User: How can a nanobody grip a surface that mixes greasy side chains, acidic loops and exposed backbone? The target is a phosphomevalonate dehydratase small subunit-like domain-containing protein from Planctomycetota.

Target sequence: MVKGRASGRALVCRAPFSFLGDVDMDTGEIIASGHERRGESIAGRVMIYPETKGSSSGCVVLMVLAKKGRQPAAIVLSKPADPNIVEGAIIAGVTLLCEPDEDLVASVPHGAVVEADAFEGLVRWLEPD

Starting nanobody: QVQLVESGGGLVQAGGSLRLSCAASGFTVSDYFNGWYRQAPGKEREFVAAITRSGRSTYYADSVKGRFTISRDNAKNTVYLQMNSLKPEDTAVYYCAVIDGFSVGGRRGYTYWGQGTQVTVSS

A model of the two together, with the target as the first chain:
């Protein structure tokens, strides 16, 4: 959806993600109690999750993080992207893909180095360096 | 002709071990990322383990870490999954895969799947 090419370690979440509720706006750390990835940062990651939950405040969080250099490298959604995350991704310069042909939440290993390519519509595994 | 053939599945008691094999023919398996996936009845197919092209990095689902080991023998063009300390929750059809990329509404990625081998763990 939002054109770009970016790589980073995959941050795979099984539940819908709430930028306002789940993330520290200063650091990008996932702080929500009970979150499966609590303690990990979204900064520089290729986030892979089903859908974004929350109000328009979620895209504000993404923009705040981008000003601090703590934005994710890319976002890959299983479901169609809502307009607020699309707007936030455009403004923050975050590559955004959605509706993969396979369920990438189920298929991509957490922590694998991946490239999200919104020009070609592809997510590739890369050798870690 | 490209072919992936899984073997080594079967019935085993909880706490037991099995070793799955995935023999590849018609291509060199180490040119790709190799993965093991599984699908239990009524559930989605899920990631189990993967090994990189170089073999230097491996990945595991949290549910199998410390119990399962992926490996590859390039001379035999074969990928393995050693499964130890098996639990009834590990019961599934196990698939091996070779992976070049995942398609997201655009360029077709190249993922090739084996036929699967049944693993049944009794309590």

Model: It has to cover the greasy parts while giving buried polar groups partners. All structures and outcomes here are computed, not measured. Numbering is sequential along each chain, not an antibody scheme. Each mutant is compared with the reference, the best design so far.

User: Binder Arg107, in CDR3, forms a salt bridge with target Glu120 but lies near target Arg124. What does p.Arg107Lys do?

Model: It ranks about the same, so the reference stays. Lysine keeps the bridge and avoids the like charge, with no evident benefit.

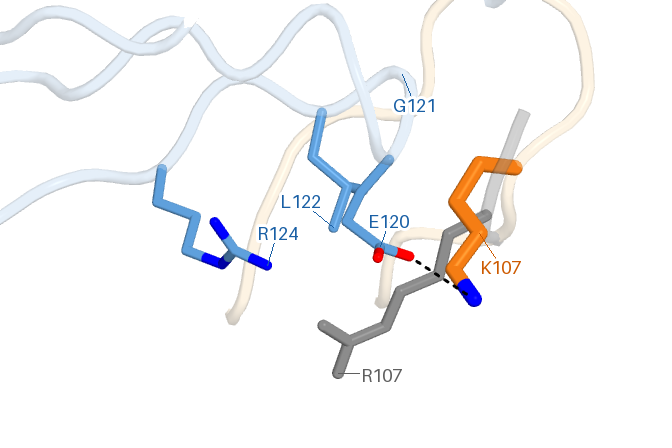
p.Arg107Lys near target Glu120 and Arg124, with the old side chain gray, the new one orange and target residues blue. Dashes in these pictures mark polar contacts in a single prediction; the text counts only contacts that most of the models share.

User: Binder Gly101, in CDR3, grazes target Leu122, Val123 and Arg124. What about p.Gly101Ala?

Model: By the model, it is far less likely to bind. No reliable pose emerges, so contacts cannot explain why this loop rejects a methyl group.

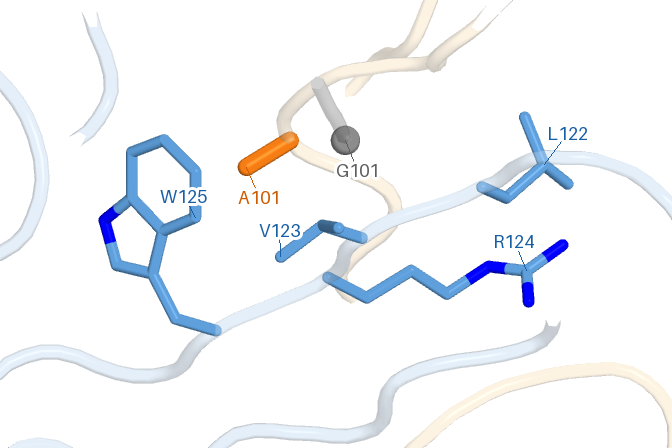
p.Gly101Ala beside target Leu122, Val123 and Arg124.

User: Next is p.Phe33Leu + p.Arg107Gly + p.Thr111Ile. Binder Phe33, in CDR1, rests on target Trp125 and Leu126. In CDR3, Arg107 pairs with target Glu120, and Thr111 brushes target Glu102.

Model: This mutant ranks higher and becomes the reference. Leu33 keeps Trp125, Gly107 gives up the salt bridge, and Ile111 still only brushes Glu102. Binder framework Phe47 now reaches target Ser107 and Trp125. Packing may have improved, but no single change can take the credit.

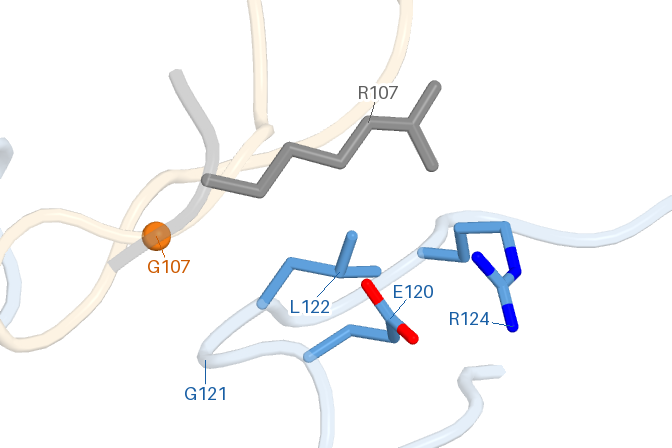
p.Arg107Gly near target Glu120 and Arg124.

User: Binder Gly109, in CDR3, lightly touches target Leu122. How does p.Gly109Pro fare?

Model: It ranks lower. Proline packs against Leu122, but binder Phe47 loses target Trp125, and CDR2 contacts shift. A stiffer backbone may disturb the wider fit.

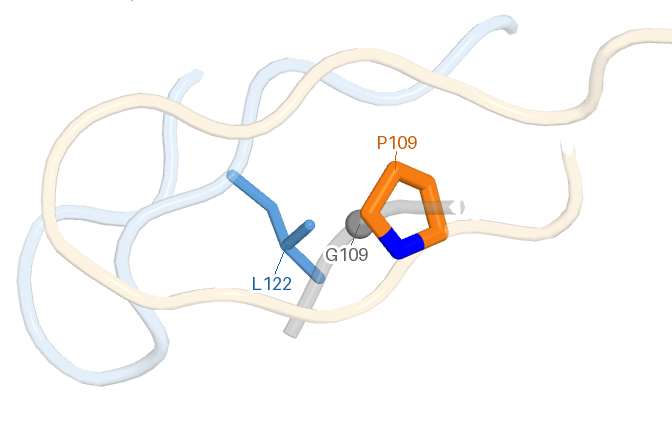
p.Gly109Pro beside target Leu122.

User: Binder Phe102, in CDR3, sits among target Leu104, Ser107, Val108, Val123 and Trp125, with a backbone hydrogen bond to Val123. What happens with p.Phe102Met?

Model: The ranking falls sharply, and the model finds no dependable pose. Methionine is greasy too, but a flexible chain probably cannot replace a flat ring here.

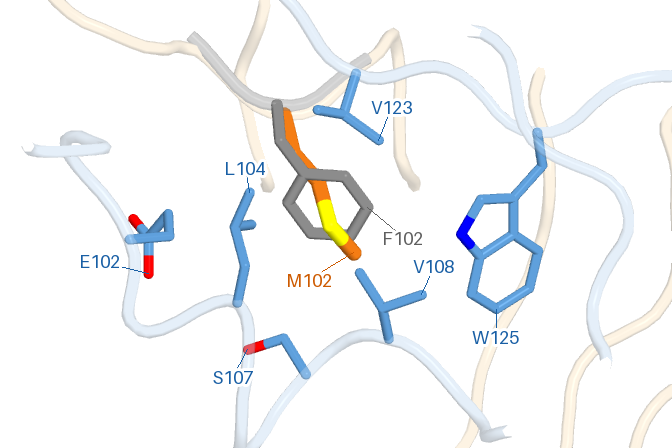
p.Phe102Met among target Leu104, Val108, Val123 and Trp125.

User: And p.Ser54Asn + p.Phe102Leu? Binder Ser54, in CDR2, hydrogen-bonds to target Glu127 through backbone and side chain, while Phe102 fills that greasy pocket.

Model: The pair is much less likely to bind, by the model, and has no settled pose. Losing the ring could suffice, so asparagine's effect is unknown.

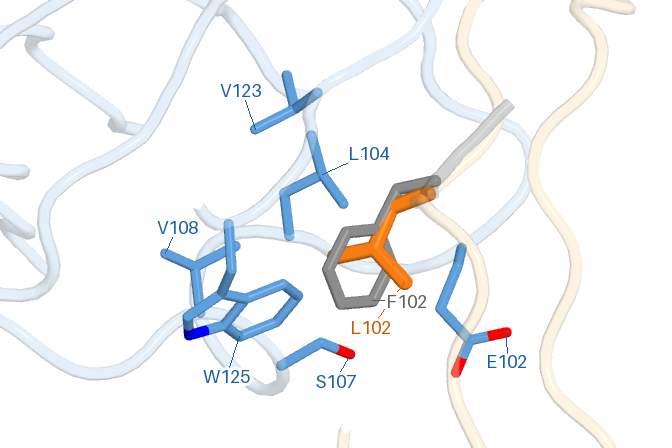
p.Phe102Leu among target Leu104, Val108, Val123 and Trp125.

User: Binder Asp100, in CDR3, has no lasting target contact, unlike Phe102 in its pocket. What comes of p.Asp100Trp + p.Phe102Trp?

Model: It ranks lower, though it keeps a pose. Trp102 retains the pocket contacts and adds target Pro109, and Trp100 pairs backbones with target Trp125. However, binder Phe47 loses Trp125 and binder Ser57 loses target Pro128. Either bulky ring might be displacing its neighbors.

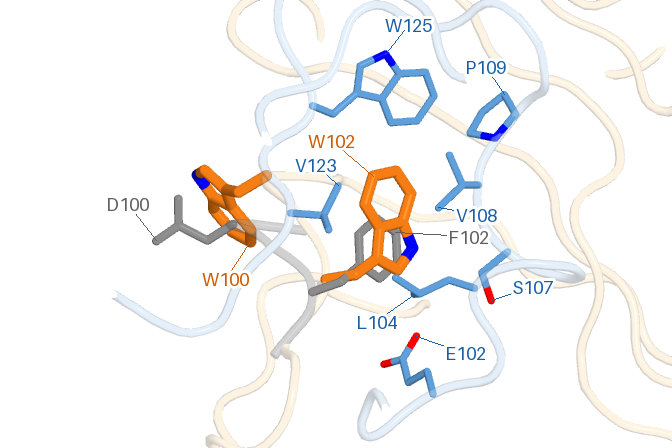
p.Asp100Trp + p.Phe102Trp near target Val108, Pro109 and Trp125.

User: Binder Val104, in CDR3, touches target Leu97, Pro100 and Gly121, with a backbone hydrogen bond to Gly121. How about p.Val104Phe?

Model: The model finds it more likely to bind, making it the reference. The ring keeps those contacts and adds target Val76, Cys98, Glu99, Leu122 and Val123, apparently filling a hollow that valine leaves partly empty. Binder Ser103, Gly106 and Gly107 also gain hydrogen bonds to target Asp101.

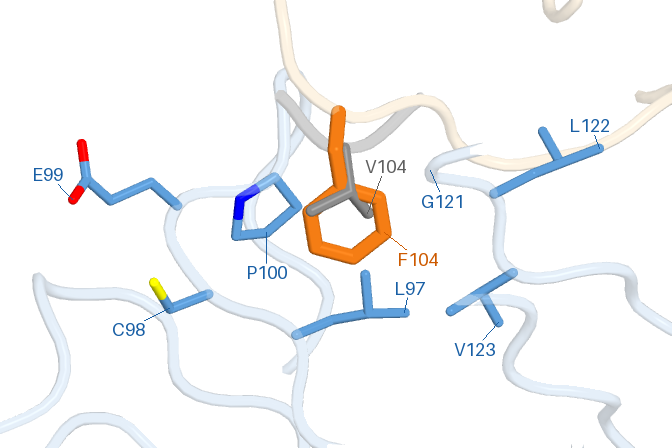
p.Val104Phe among target Leu97, Pro100, Gly121 and Val123.

User: Consider p.Thr52Arg + p.Phe102Leu. Binder Thr52, in CDR2, packs against and hydrogen-bonds to target Glu127, and Phe102 still lies against target Val108 and Trp125.

Model: This ranks far lower, with no trustworthy pose. Arginine could in principle pair with Glu127, but any benefit fails to offset what is probably the cost of the missing ring.

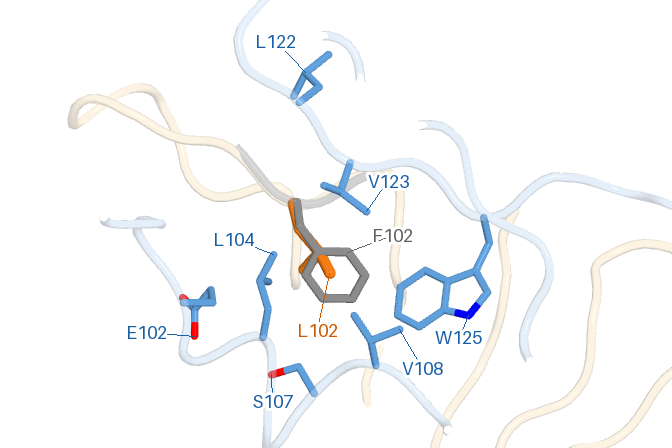
p.Phe102Leu near target Leu104, Val108 and Trp125.

User: Binder Leu33 rests on target Trp125, and Gly101 skims target Leu122, Val123 and Arg124. What of p.Leu33Ile + p.Gly101Ala?

Model: It ranks higher and is the new reference. Ile33 keeps Trp125, Ala101 packs against Leu122 and Arg124, and binder Arg53 gains a hydrogen bond to the Trp125 backbone. The same alanine ranks far lower in the starting design, so its effect seems to depend on context, perhaps Ile33 or the changes already adopted.

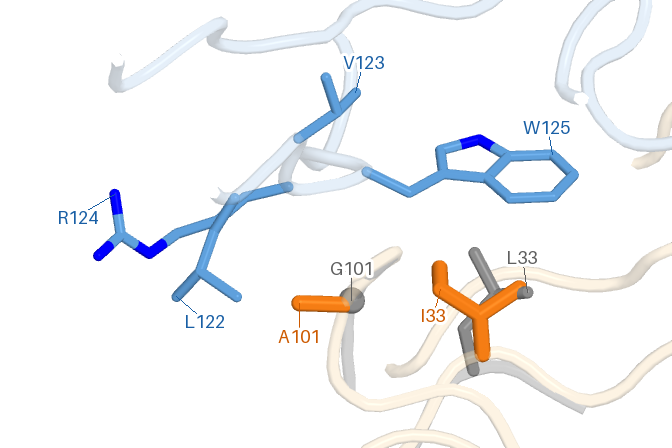
p.Leu33Ile + p.Gly101Ala beside target Leu122, Arg124 and Trp125.

User: With binder Thr52 bonded to target Glu127 and Phe102 in its pocket, what does p.Thr52Leu + p.Phe102Thr give?

Model: A steep drop in rank, and no convincing pose. Leucine lacks the hydroxyl for Glu127, and threonine is small and polar for the pocket. Either could be responsible.

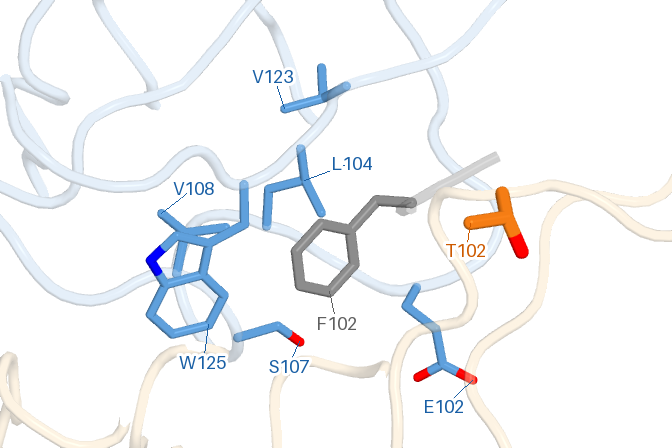
p.Phe102Thr overlaid on the reference pose, near target Val108, Val123 and Trp125.

User: In CDR3, binder Gly105 grazes target Glu99 and Asp101, and the Gly107 backbone hydrogen-bonds to Asp101. What about p.Gly105Phe + p.Gly107Ser?

Model: Binding is far less likely, by the model. Phe105 finds no real packing, Ser107 loses the hydrogen bond, and binder Trp113 leaves target Glu102. The turn may need glycine's flexibility, possibly at 105, since 107 accepts larger residues in other designs.

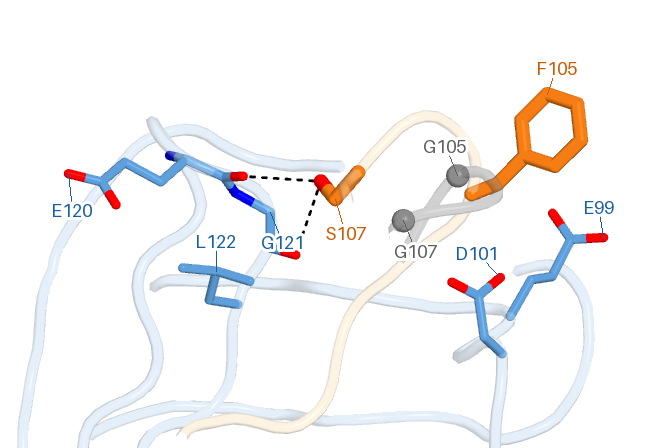
p.Gly105Phe + p.Gly107Ser near target Glu99 and Asp101.

User: Binder Ser103, in CDR3, holds target Asp101 by backbone and side chain, and Gly107 holds it by backbone. How does p.Ser103Ala + p.Gly107Gln compare?

Model: The ranking is essentially unchanged, and the reference stays. Ala103 keeps the backbone bond, while Gln107 bonds instead to the backbone of target Glu120 and Gly121. The new bonds may offset those lost to Asp101.

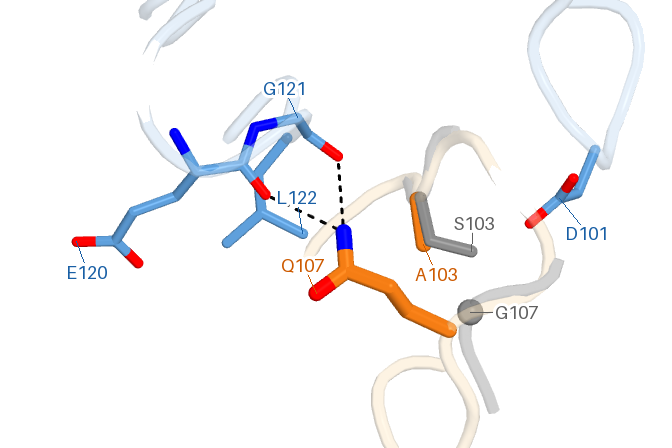
p.Ser103Ala + p.Gly107Gln near target Asp101, Glu120 and Gly121.

User: Take p.Ile33Phe + p.Phe104Thr + p.Gly107Arg. Binder Ile33 touches target Trp125, Phe104 fills the hollow by target Leu97, and Gly107 bonds to target Asp101.

Model: It ranks much lower and has no reliable pose. Phe33 and Arg107 are compatible with a pose in the starting design, which points to threonine in the greasy hollow, though nothing isolates it.

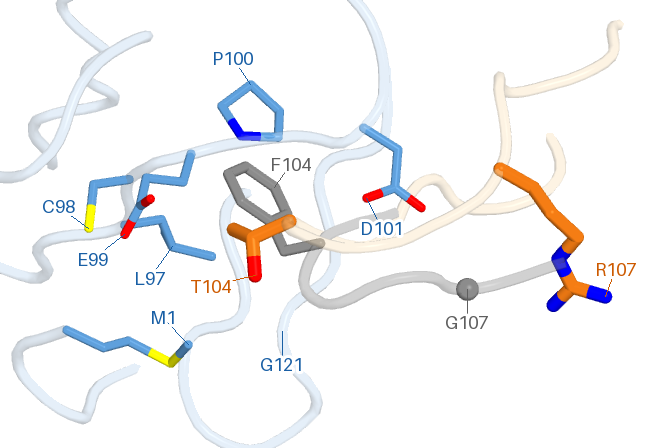
p.Phe104Thr + p.Gly107Arg near target Leu97, Pro100 and Asp101.

User: In CDR2, binder Ser57 lies against target Pro128, and Tyr59 covers target Pro109, Ala112 and Trp125. What follows from p.Ser57Pro + p.Tyr59Ser?

Model: The model makes this far less likely to bind. Pro57 has no steady contact, Ser59 keeps only Pro109, and binder Thr52 and Ser54 each lose a hydrogen bond to target Glu127. CDR2 seems to slip, despite a new salt bridge from binder Arg53 to Glu127.

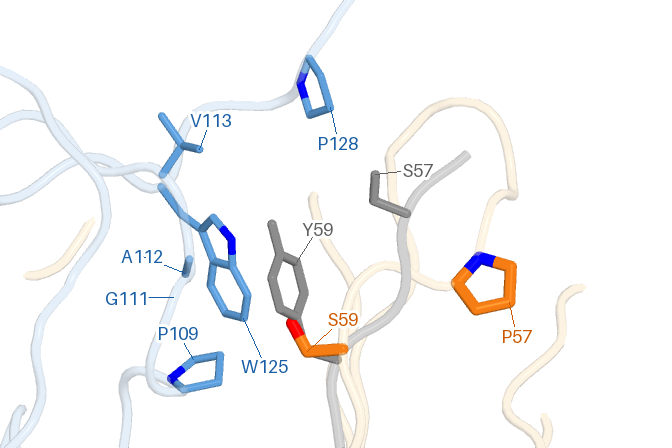
p.Ser57Pro + p.Tyr59Ser near target Pro109, Ala112, Trp125 and Pro128.

User: Binder Phe102 is surrounded by target Leu104, Ser107, Val108, Val123 and Trp125. And p.Phe102Arg?

Model: It ranks far lower, without a credible pose. Burying a charge among mostly nonpolar side chains is probably costly.

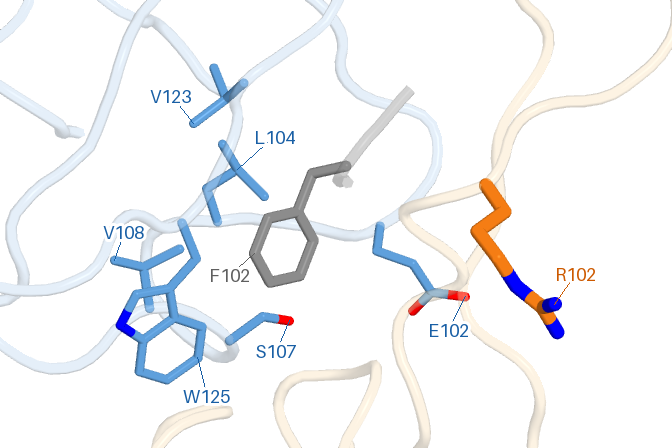
p.Phe102Arg overlaid on the reference pose, among target Leu104, Val108, Val123 and Trp125.

User: Which design is best overall?

Model: The one carrying p.Phe33Ile + p.Gly101Ala + p.Val104Phe + p.Arg107Gly + p.Thr111Ile. It ranks far higher than the start, with a confidently predicted interface.

Final nanobody: QVQLVESGGGLVQAGGSLRLSCAASGFTVSDYINGWYRQAPGKEREFVAAITRSGRSTYYADSVKGRFTISRDNAKNTVYLQMNSLKPEDTAVYYCAVIDAFSFGGGRGYIYWGQGTQVTVSS

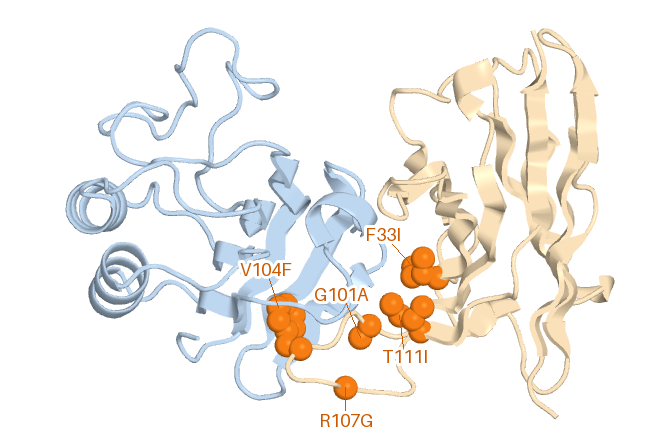
The final complex, with the target pale blue, the binder pale orange and side chains that differ from the start as orange spheres.

User: What does this target want from a binder?

Model: The predictions favor two phenylalanines in CDR3: one at 102, between target Val108, Val123 and Trp125, and one at 104, in the hollow by target Leu97 and Pro100. Backbone hydrogen bonds to target Asp101, Gly121 and Val123 brace that loop. Binder Ile33, Phe47 and Tyr59 give target Trp125 nonpolar cover, while the small hydroxyl side chains of binder Thr52 and Ser54 meet target Glu127.

On the binder, position 107 is tolerant and needs no salt bridge, and alanine at 101 suits only some backgrounds. The predictions disfavor non-aromatic residues at 102 and proline at 109. On the weaker evidence of combined changes, they also disfavor tryptophans at 100 and 102, threonine at 104, bulk at 105, and replacing Ser57 and Tyr59 with proline and serine.